An exposed β-strand edge poses a double problem for a binder: its backbone needs hydrogen-bond partners, while the nonpolar side chains beside it need cover from water. The site on the ACT domain of the UPF0735 protein SACOL1698 from Staphylococcus aureus combined such an edge with a neighboring helix and its loops. All structures and changes in binding described here came from computation, not measurement.

Target sequence: TLILYVTDIVGMLARVLDVISKLELSVLTIHQSIPMEEKATITLSLNAKSKETSVEDVIGALRNLDYVSKVELISM

Starting minibinder, 82 residues: SRPRYRLRLFPGADPYDVAYALAFLARQLGGGELIVSQRRYARRVLRRLPEIAPPEEREYLARALEVLRELERRGRVRWEDR

In silico complex, binder last:
Amino acid sequence: TLILYVTDIVGMLARVLDVISKLELSVLTIHQSIPMEEKATITLSLNAKSKETSVEDVIGALRNLDYVSKVELISM
Amino acid sequence: SRPRYRLRLFPGADPYDVAYALAFLARQLGGGELIVSQRRYARRVLRRLPEIAPPEEREYLARALEVLRELERRGRVRWEDR
């Protein structure tokens, strides 16, 4: 499970998913929290068969996006 | 068993984000089921999609929505009120 902390929620989910679509990573659950003080989370549950190297690539790419302040990997 | 894909959104989520996420999940659904929260809000977003889609994304989203409607007709989409 990946948790993305974002500082501007409008359009961020689409940008995040665009990054993921370009990598071989399967996503089962997408959860977008209600923003508080313009901060929010996007939580992604990954397919159990996702390769760790593909996950590492996605995390790096997501951390490079504007307005993404933190990316945490909780579990896989 | 069939995988289940889930989109959990809040009322008032950006309509483009919602449409993109639905398109994203519909494309990877395969033989699975799609579960979408906030039924009333999500359906309202889909009804307005032609008005909100950026010009460069209109064809992509339109094609994805056709897939989503077909999945819905086949009983592959479950809508939840919450």

At the start, binder Arg6 and Arg8 paired their backbones with target Leu28, Ile30 and Gln32. From the binder's first helix, Asp17 hydrogen-bonded to the backbone where the target helix begins, while Phe24 and Leu25 covered a nonpolar patch that included target Leu17, Val27 and Ile30. Each variant was made from the best design so far, called the parent.

The combination of R6N, D17W and Y20W was predicted to be strongly deleterious. No reliable complex emerged, so the new contacts could not be assessed. Bulky indoles had replaced both binder Asp17 and Tyr20, which had hydrogen-bonded to target Asp18. Crowding and lost polar contacts were plausible causes, but no single substitution could be blamed.

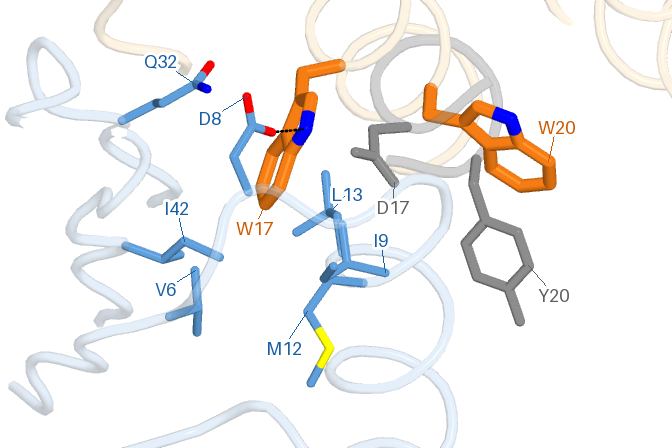
D17W and Y20W are shown with target residues including Met12, Leu13 and Gln32, with old side chains gray, new ones orange and the target's residues blue. Only one of the repeated predictions is pictured each time, with dashes for its possible hydrogen bonds; a bond that most other predictions lack is treated as absent in the text.

R6H with Y16F was computed to be neutral, and the parent stayed. Binder His6 kept the strand pairing and the contact with target Thr29, while Phe16 lay against target Ala14 as tyrosine had. Neither the arginine's charge nor the tyrosine's hydroxyl appeared essential.

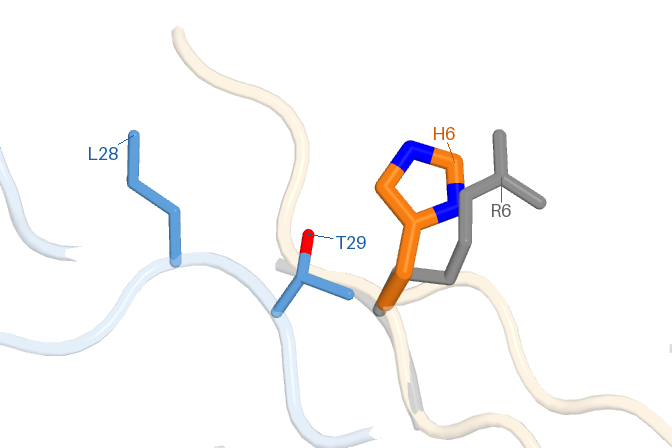
R6H is shown with target Leu28 and Thr29.

D17V alone scored far below the parent, and the binder could no longer be placed with confidence. Binder Asp17 had hydrogen-bonded to the backbone of target Gly11, Leu13 and Ala14. A carboxylate suits the unpaired NH groups at the start of a helix, and valine cannot accept their hydrogen bonds, so loss of this cap was the likely cause.

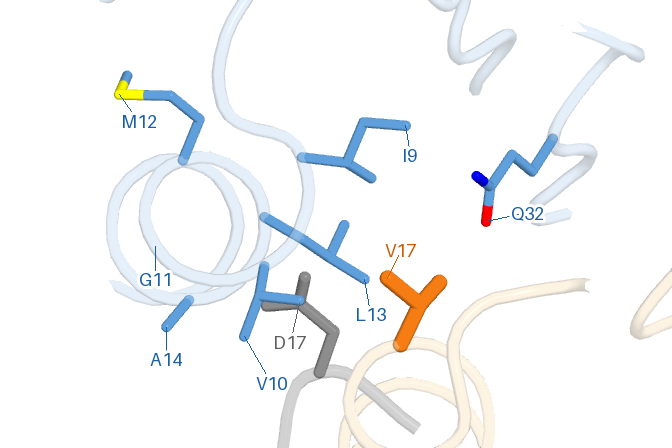
D17V is shown with target Ile9 through Ala14 and Gln32.

P3R was predicted to strengthen binding slightly and was carried forward. Proline in this binder loop had made no consistent contact, whereas arginine reached target Leu28. The added packing may have been partly offset by repulsion from nearby target Lys49.

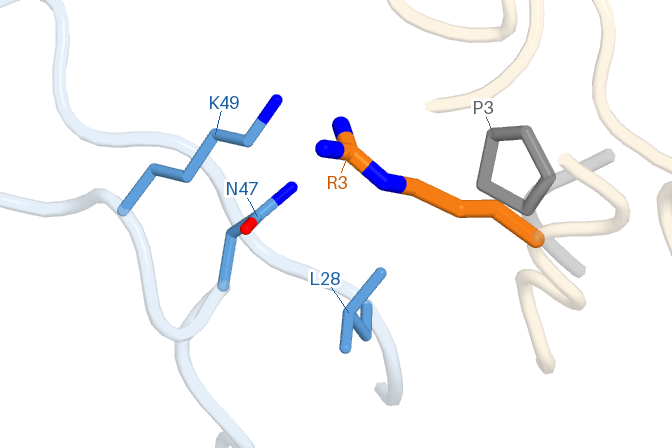
P3R is shown with target Leu28, Asn47 and Lys49.

Together, L7F and R8E were computed to be favorable, and both entered the parent. On the binder strand, Leu7 had touched only target Ile30, but the larger Phe7 also reached Leu13, plausibly filling space between the target's strand and helix. Binder Glu8 retained arginine's backbone pairing and its contact with target His31. The contacts pointed toward the phenylalanine, though this variant did not separate the two.

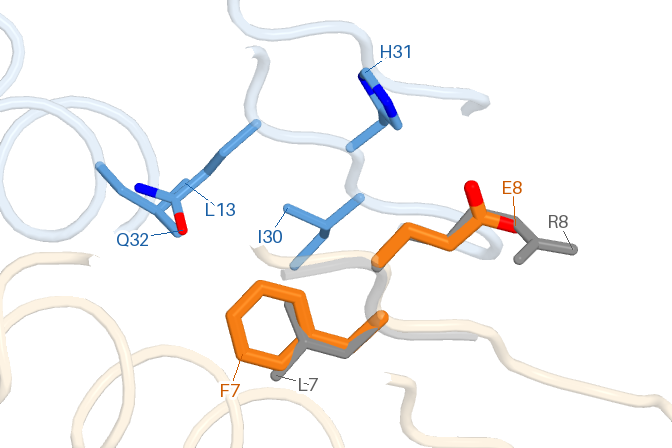
L7F and R8E are shown with target Leu13, Ile30, His31 and Gln32.

The loop substitutions L9P, F10Y and D14S scored slightly above the parent and were kept. Binder Tyr10 preserved the ring's packing along target Gln32 through Pro35 and added a hydrogen bond to target Asp8. Binder Pro9, like the leucine, only grazed the target, and Ser14 made lighter contact with target Val10 than aspartate had. Elsewhere, binder Glu8 gained a hydrogen bond to target His31, while binder Tyr20 lost its contact with target Asp18. The small gain probably reflected a balance of these changes.

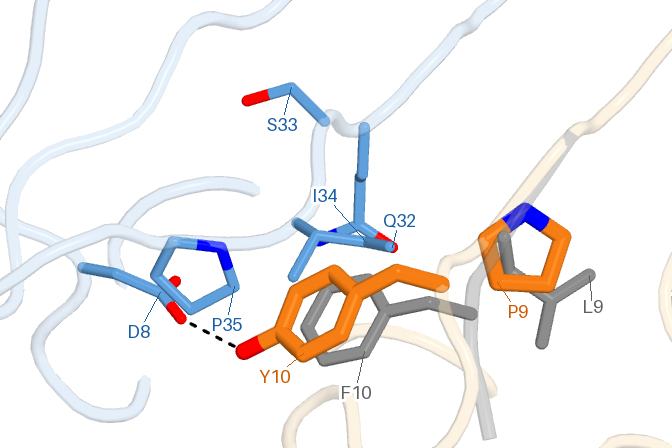
F10Y and L9P are shown with target Asp8 and Gln32 through Pro35.

R3A, Y10F and Y20R were predicted to weaken binding greatly. Alanine removed the hydrogen bond that binder Arg3 had by then formed with target Asn47, and phenylalanine removed the one to target Asp8. Binder Arg20 gained a salt bridge to target Asp18 but gave up the tyrosine's contact with target Leu17. The new ion pair apparently could not make up for losses at both ends of the binder strand.

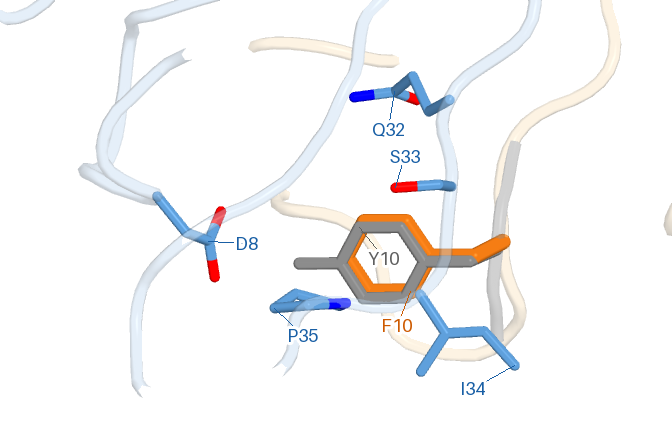
Y10F is shown with target Asp8 and Gln32 through Pro35.

A variant carrying Y20M, L25V and Q28T was computed to be highly unfavorable and gave no dependable binding geometry. All three lay on the binder's first helix, where Tyr20 had covered target Ala14 and Leu17, Leu25 had met target Ile30, and Gln28 had bonded to the backbone of target Val27. Valine and threonine are shorter than the residues they replaced and are β-branched, so they may have cost both reach and helix stability.

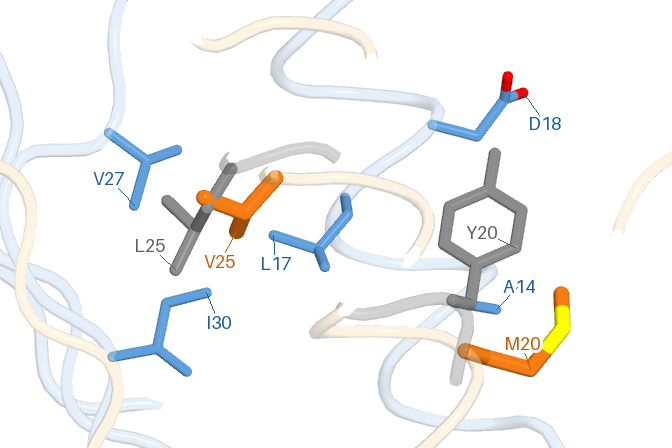
Y20M and L25V are shown with target Ala14, Leu17, Asp18, Val27 and Ile30.

F7L, E8Y and D17E also scored far below the parent, leaving the complex uncertain. Glutamate preserved the charge of binder Asp17, but its extra methylene may have carried the carboxylate out of capping position. Removing the binder's Phe7 ring from target Leu13, or its Glu8 carboxylate from target His31, could also have contributed.

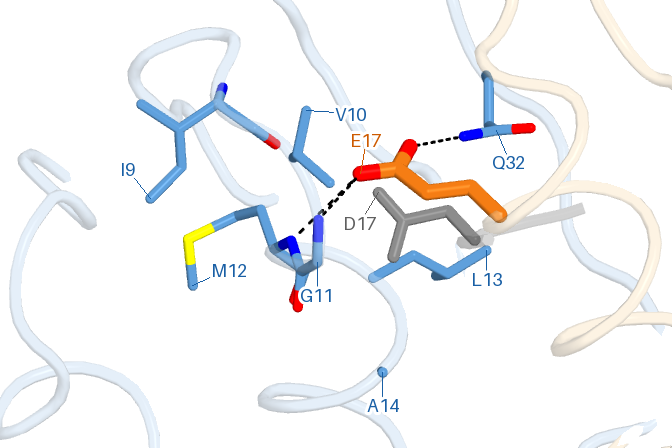
D17E is shown with target Ile9 through Ala14 and Gln32.

Pairing P9H with F24Q was predicted to be strongly deleterious. Binder His9 remained at the fringe of target Gln32, though the neighboring Glu8 and Tyr10 lost their side-chain hydrogen bonds to the target. Binder Phe24 had spanned target Leu17, Ser21 and Val27, whereas glutamine held only Leu17, adding a hydrogen bond to its backbone. That bond was probably a poor exchange for broad nonpolar cover.

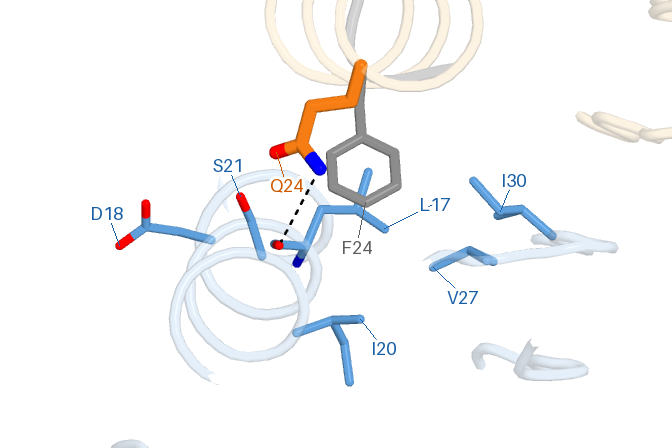
F24Q is shown with target residues including Leu17, Ser21 and Val27.

With E8Q, Y16I and F24M, predicted binding weakened sharply. Binder Gln8 kept the strand pairing but lost the hydrogen bond to target His31, and binder Ile16 no longer rested on target Gly11 and Ala14. Binder Met24 reached target Leu17 and Val27 but missed Ser21. A flexible nonpolar chain may cover this patch less well than a ring, although the losses here were spread over several positions.

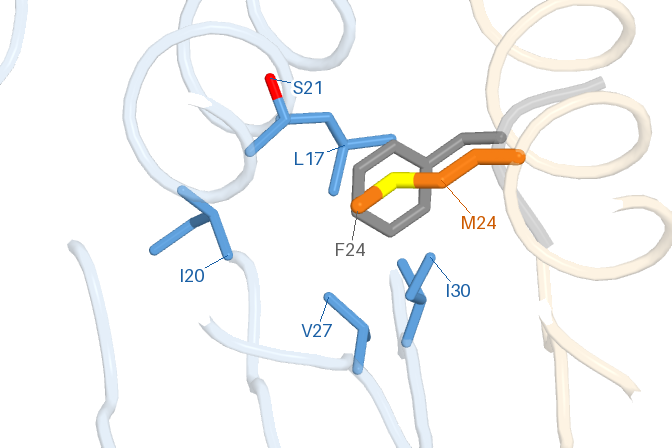
F24M is shown with target Leu17, Ile20, Ser21, Val27 and Ile30.

The reversions F7L, E8R and Y10F were computed to be highly unfavorable. Binder Leu7 fell short of target Leu13, and binder Phe10 lost target Asp8. Binder Arg8, in contrast, reproduced the glutamate's contacts, including a hydrogen bond to target His31. The changes at the two aromatic positions were therefore the likelier causes.

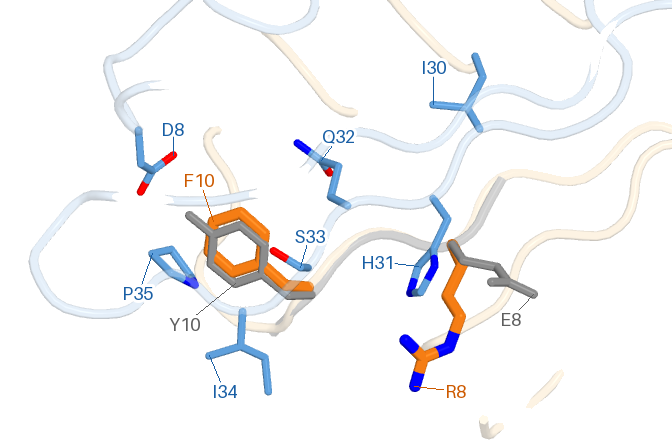
Y10F and E8R are shown with target Asp8 and Ile30 through Pro35.

Y20K, Y41L and L71A were predicted to be beneficial, and this variant became the parent. Binder Lys20 stayed against target Ala14 and traded the tyrosine's contact with target Leu17 for a salt bridge to Asp18. Positions 41 and 71, in the binder's second and third helices, had no persistent target contact before or after. The salt bridge was the most visible change, but an effect through the binder's own fold was also possible.

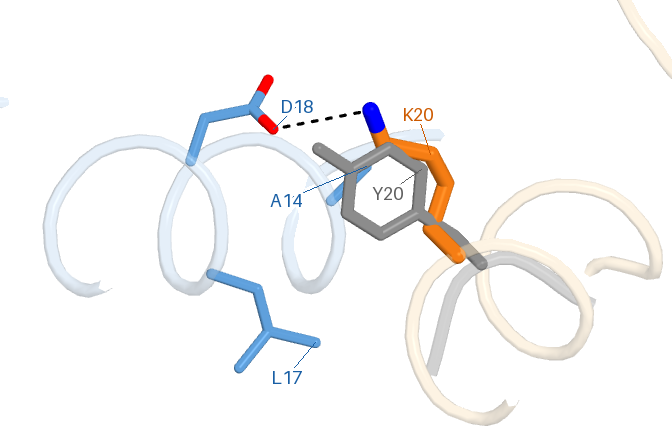
Y20K is shown with target Ala14, Leu17 and Asp18.

Introducing E8N, P11A and A21W gave a variant that scored far below the parent and had no trustworthy docking arrangement. Binder Ala21 had sat just within reach of target Leu13, Leu17 and Ile30, where an indole might well have forced the surfaces apart. The loss of binder Glu8 or of the loop-stiffening Pro11, near target Ile34, could not be excluded as a cause.

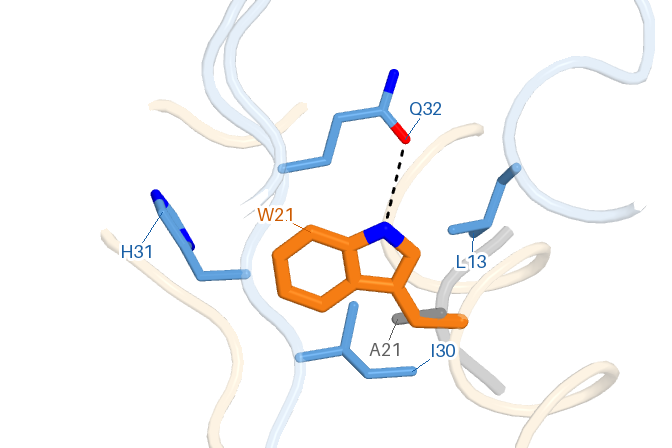
A21W is shown with target Leu13 and Ile30 through Gln32, with the old binder superimposed on the new pose.

E8D with P9Y was predicted to weaken binding greatly. The shorter aspartate at binder position 8 kept the backbone pairing but lost the hydrogen bond to target His31. Binder Tyr9 only brushed target Gln32, as proline had, while its neighbor Tyr10 lost packing against target Asp8 and Ser33. A disturbed binder loop was possible, but these modest changes did not fully explain so large a drop.

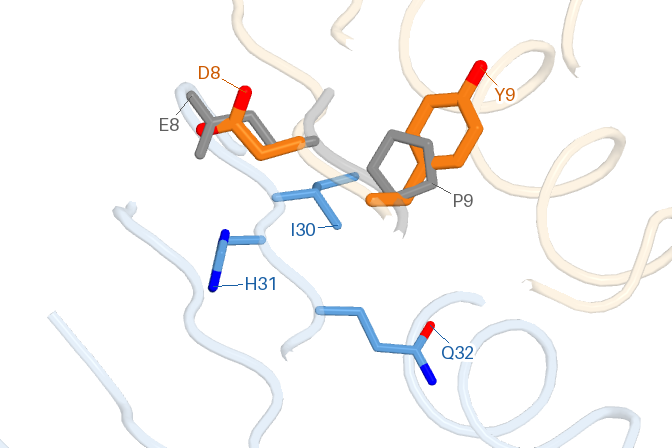
E8D and P9Y are shown with target Ile30, His31 and Gln32.

On its own, E8R was computed to be neutral and was not adopted. Arginine kept the backbone bonds and the packing against target His31, though not the hydrogen bond to it. Tolerance of a charge reversal suggested that binder position 8 worked mainly through its backbone, and that L7F had supplied the earlier gain from L7F and R8E.

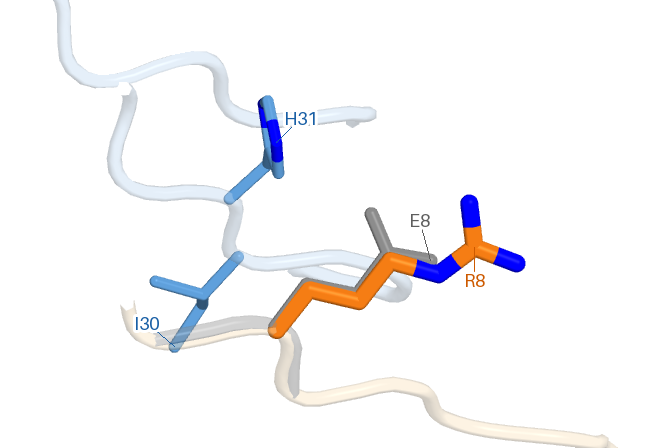
E8R is shown with target Ile30 and His31.

K20N scored about level with the parent, which was retained. Binder Asn20 still touched target Ala14 but made no salt bridge to target Asp18. That ion pair thus seemed dispensable, and the gain that accompanied Y20K may instead have come from removing the tyrosine or from the substitutions away from the interface.

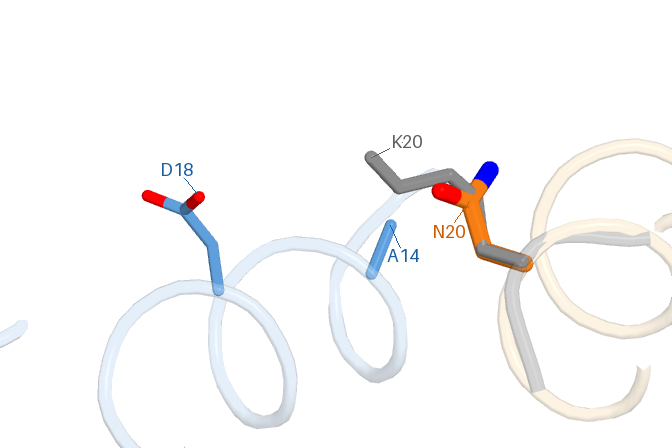
K20N is shown with target Ala14 and Asp18.

Predicted binding was essentially unchanged by E8L and K20R, and neither was kept. Binder Leu8 maintained the strand pairing and lay against target His31 without a hydrogen bond, while binder Arg20 reproduced the lysine's contacts. This tolerance hinted that the earlier drop with R3A, Y10F and Y20R had owed more to its two loop substitutions.

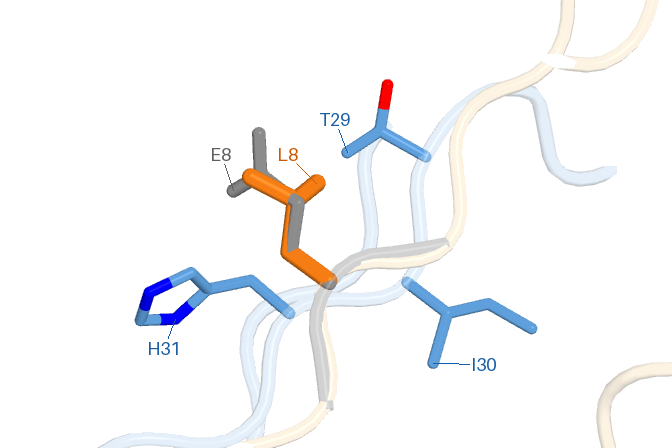
E8L is shown with target Thr29, Ile30 and His31.

E8R, Y10F and L25V together were predicted to be strongly deleterious, and no well-defined complex resulted. Since E8R alone had been neutral, suspicion fell on removing the binder hydroxyl that met target Asp8 and shortening the leucine that met target Ile30. Every variant containing Y10F or L25V had scored far below its parent, although neither was tested alone.

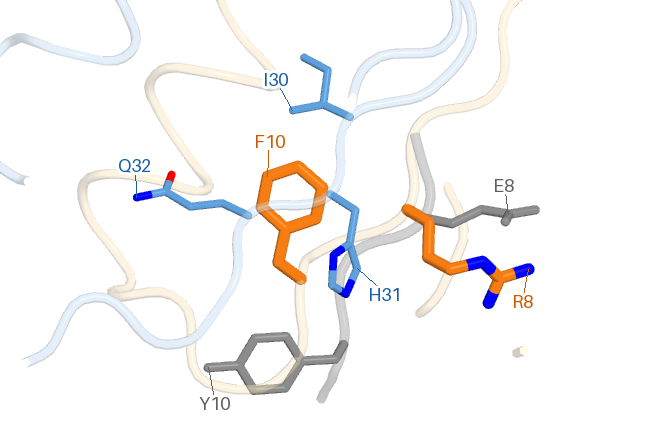
Y10F and E8R are shown with target Ile30 through Gln32, with the old binder superimposed on the new pose.

The best design carried P3R, L7F, R8E, L9P, F10Y, D14S, Y20K, Y41L and L71A. It scored far above the starting design, and its interface was predicted with confidence.

Final sequence: SRRRYRFEPYPGASPYDVAKALAFLARQLGGGELIVSQRRLARRVLRRLPEIAPPEEREYLARALEVLREAERRGRVRWEDR

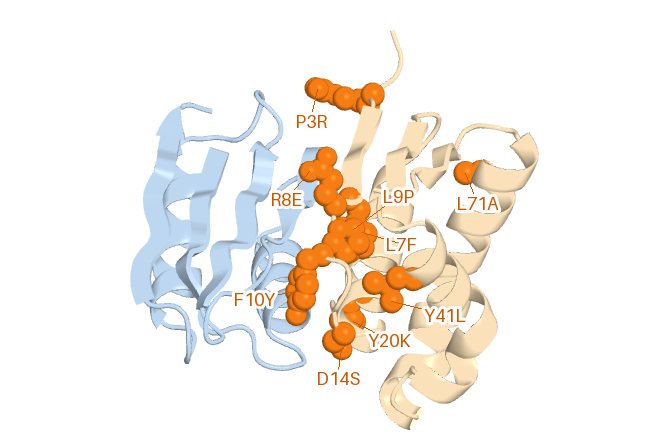
The final complex is shown with the target pale blue, the binder pale orange and the side chains that differ from the start as orange spheres.

For this target, the predictions favored a binder strand whose backbone at positions 6 and 8 paired with target Leu28, Ile30 and Gln32, together with an aspartate at binder position 17 to cap the target helix. That aspartate had the most direct support, since replacing it with valine alone was enough to lose a reliable complex. Around these anchors, the predictions favored large nonpolar side chains: binder Phe7 against target Leu13 and Ile30, binder Phe24 across target Leu17, Ile20, Ser21 and Val27, and binder Leu25 on target Ile30. At the ends of the binder strand, they favored Tyr10, with its ring along target Gln32 through Pro35 and its hydroxyl at target Asp8, and, slightly, Arg3, which finished hydrogen-bonded to target Asn47. The evidence for positions 7, 10, 24 and 25 came from combined substitutions and was correspondingly less certain.

Charge mattered little to predicted binding at binder position 8, which accepted glutamate, arginine or leucine, or at position 20, which accepted lysine, arginine or asparagine. The predictions disfavored variants that replaced binder Asp17, removed the ring from Phe7 or Phe24, stripped the hydroxyl from Tyr10 or shortened Leu25. More tentatively, they argued against bulky aromatic side chains in place of binder Pro9 or Ala21.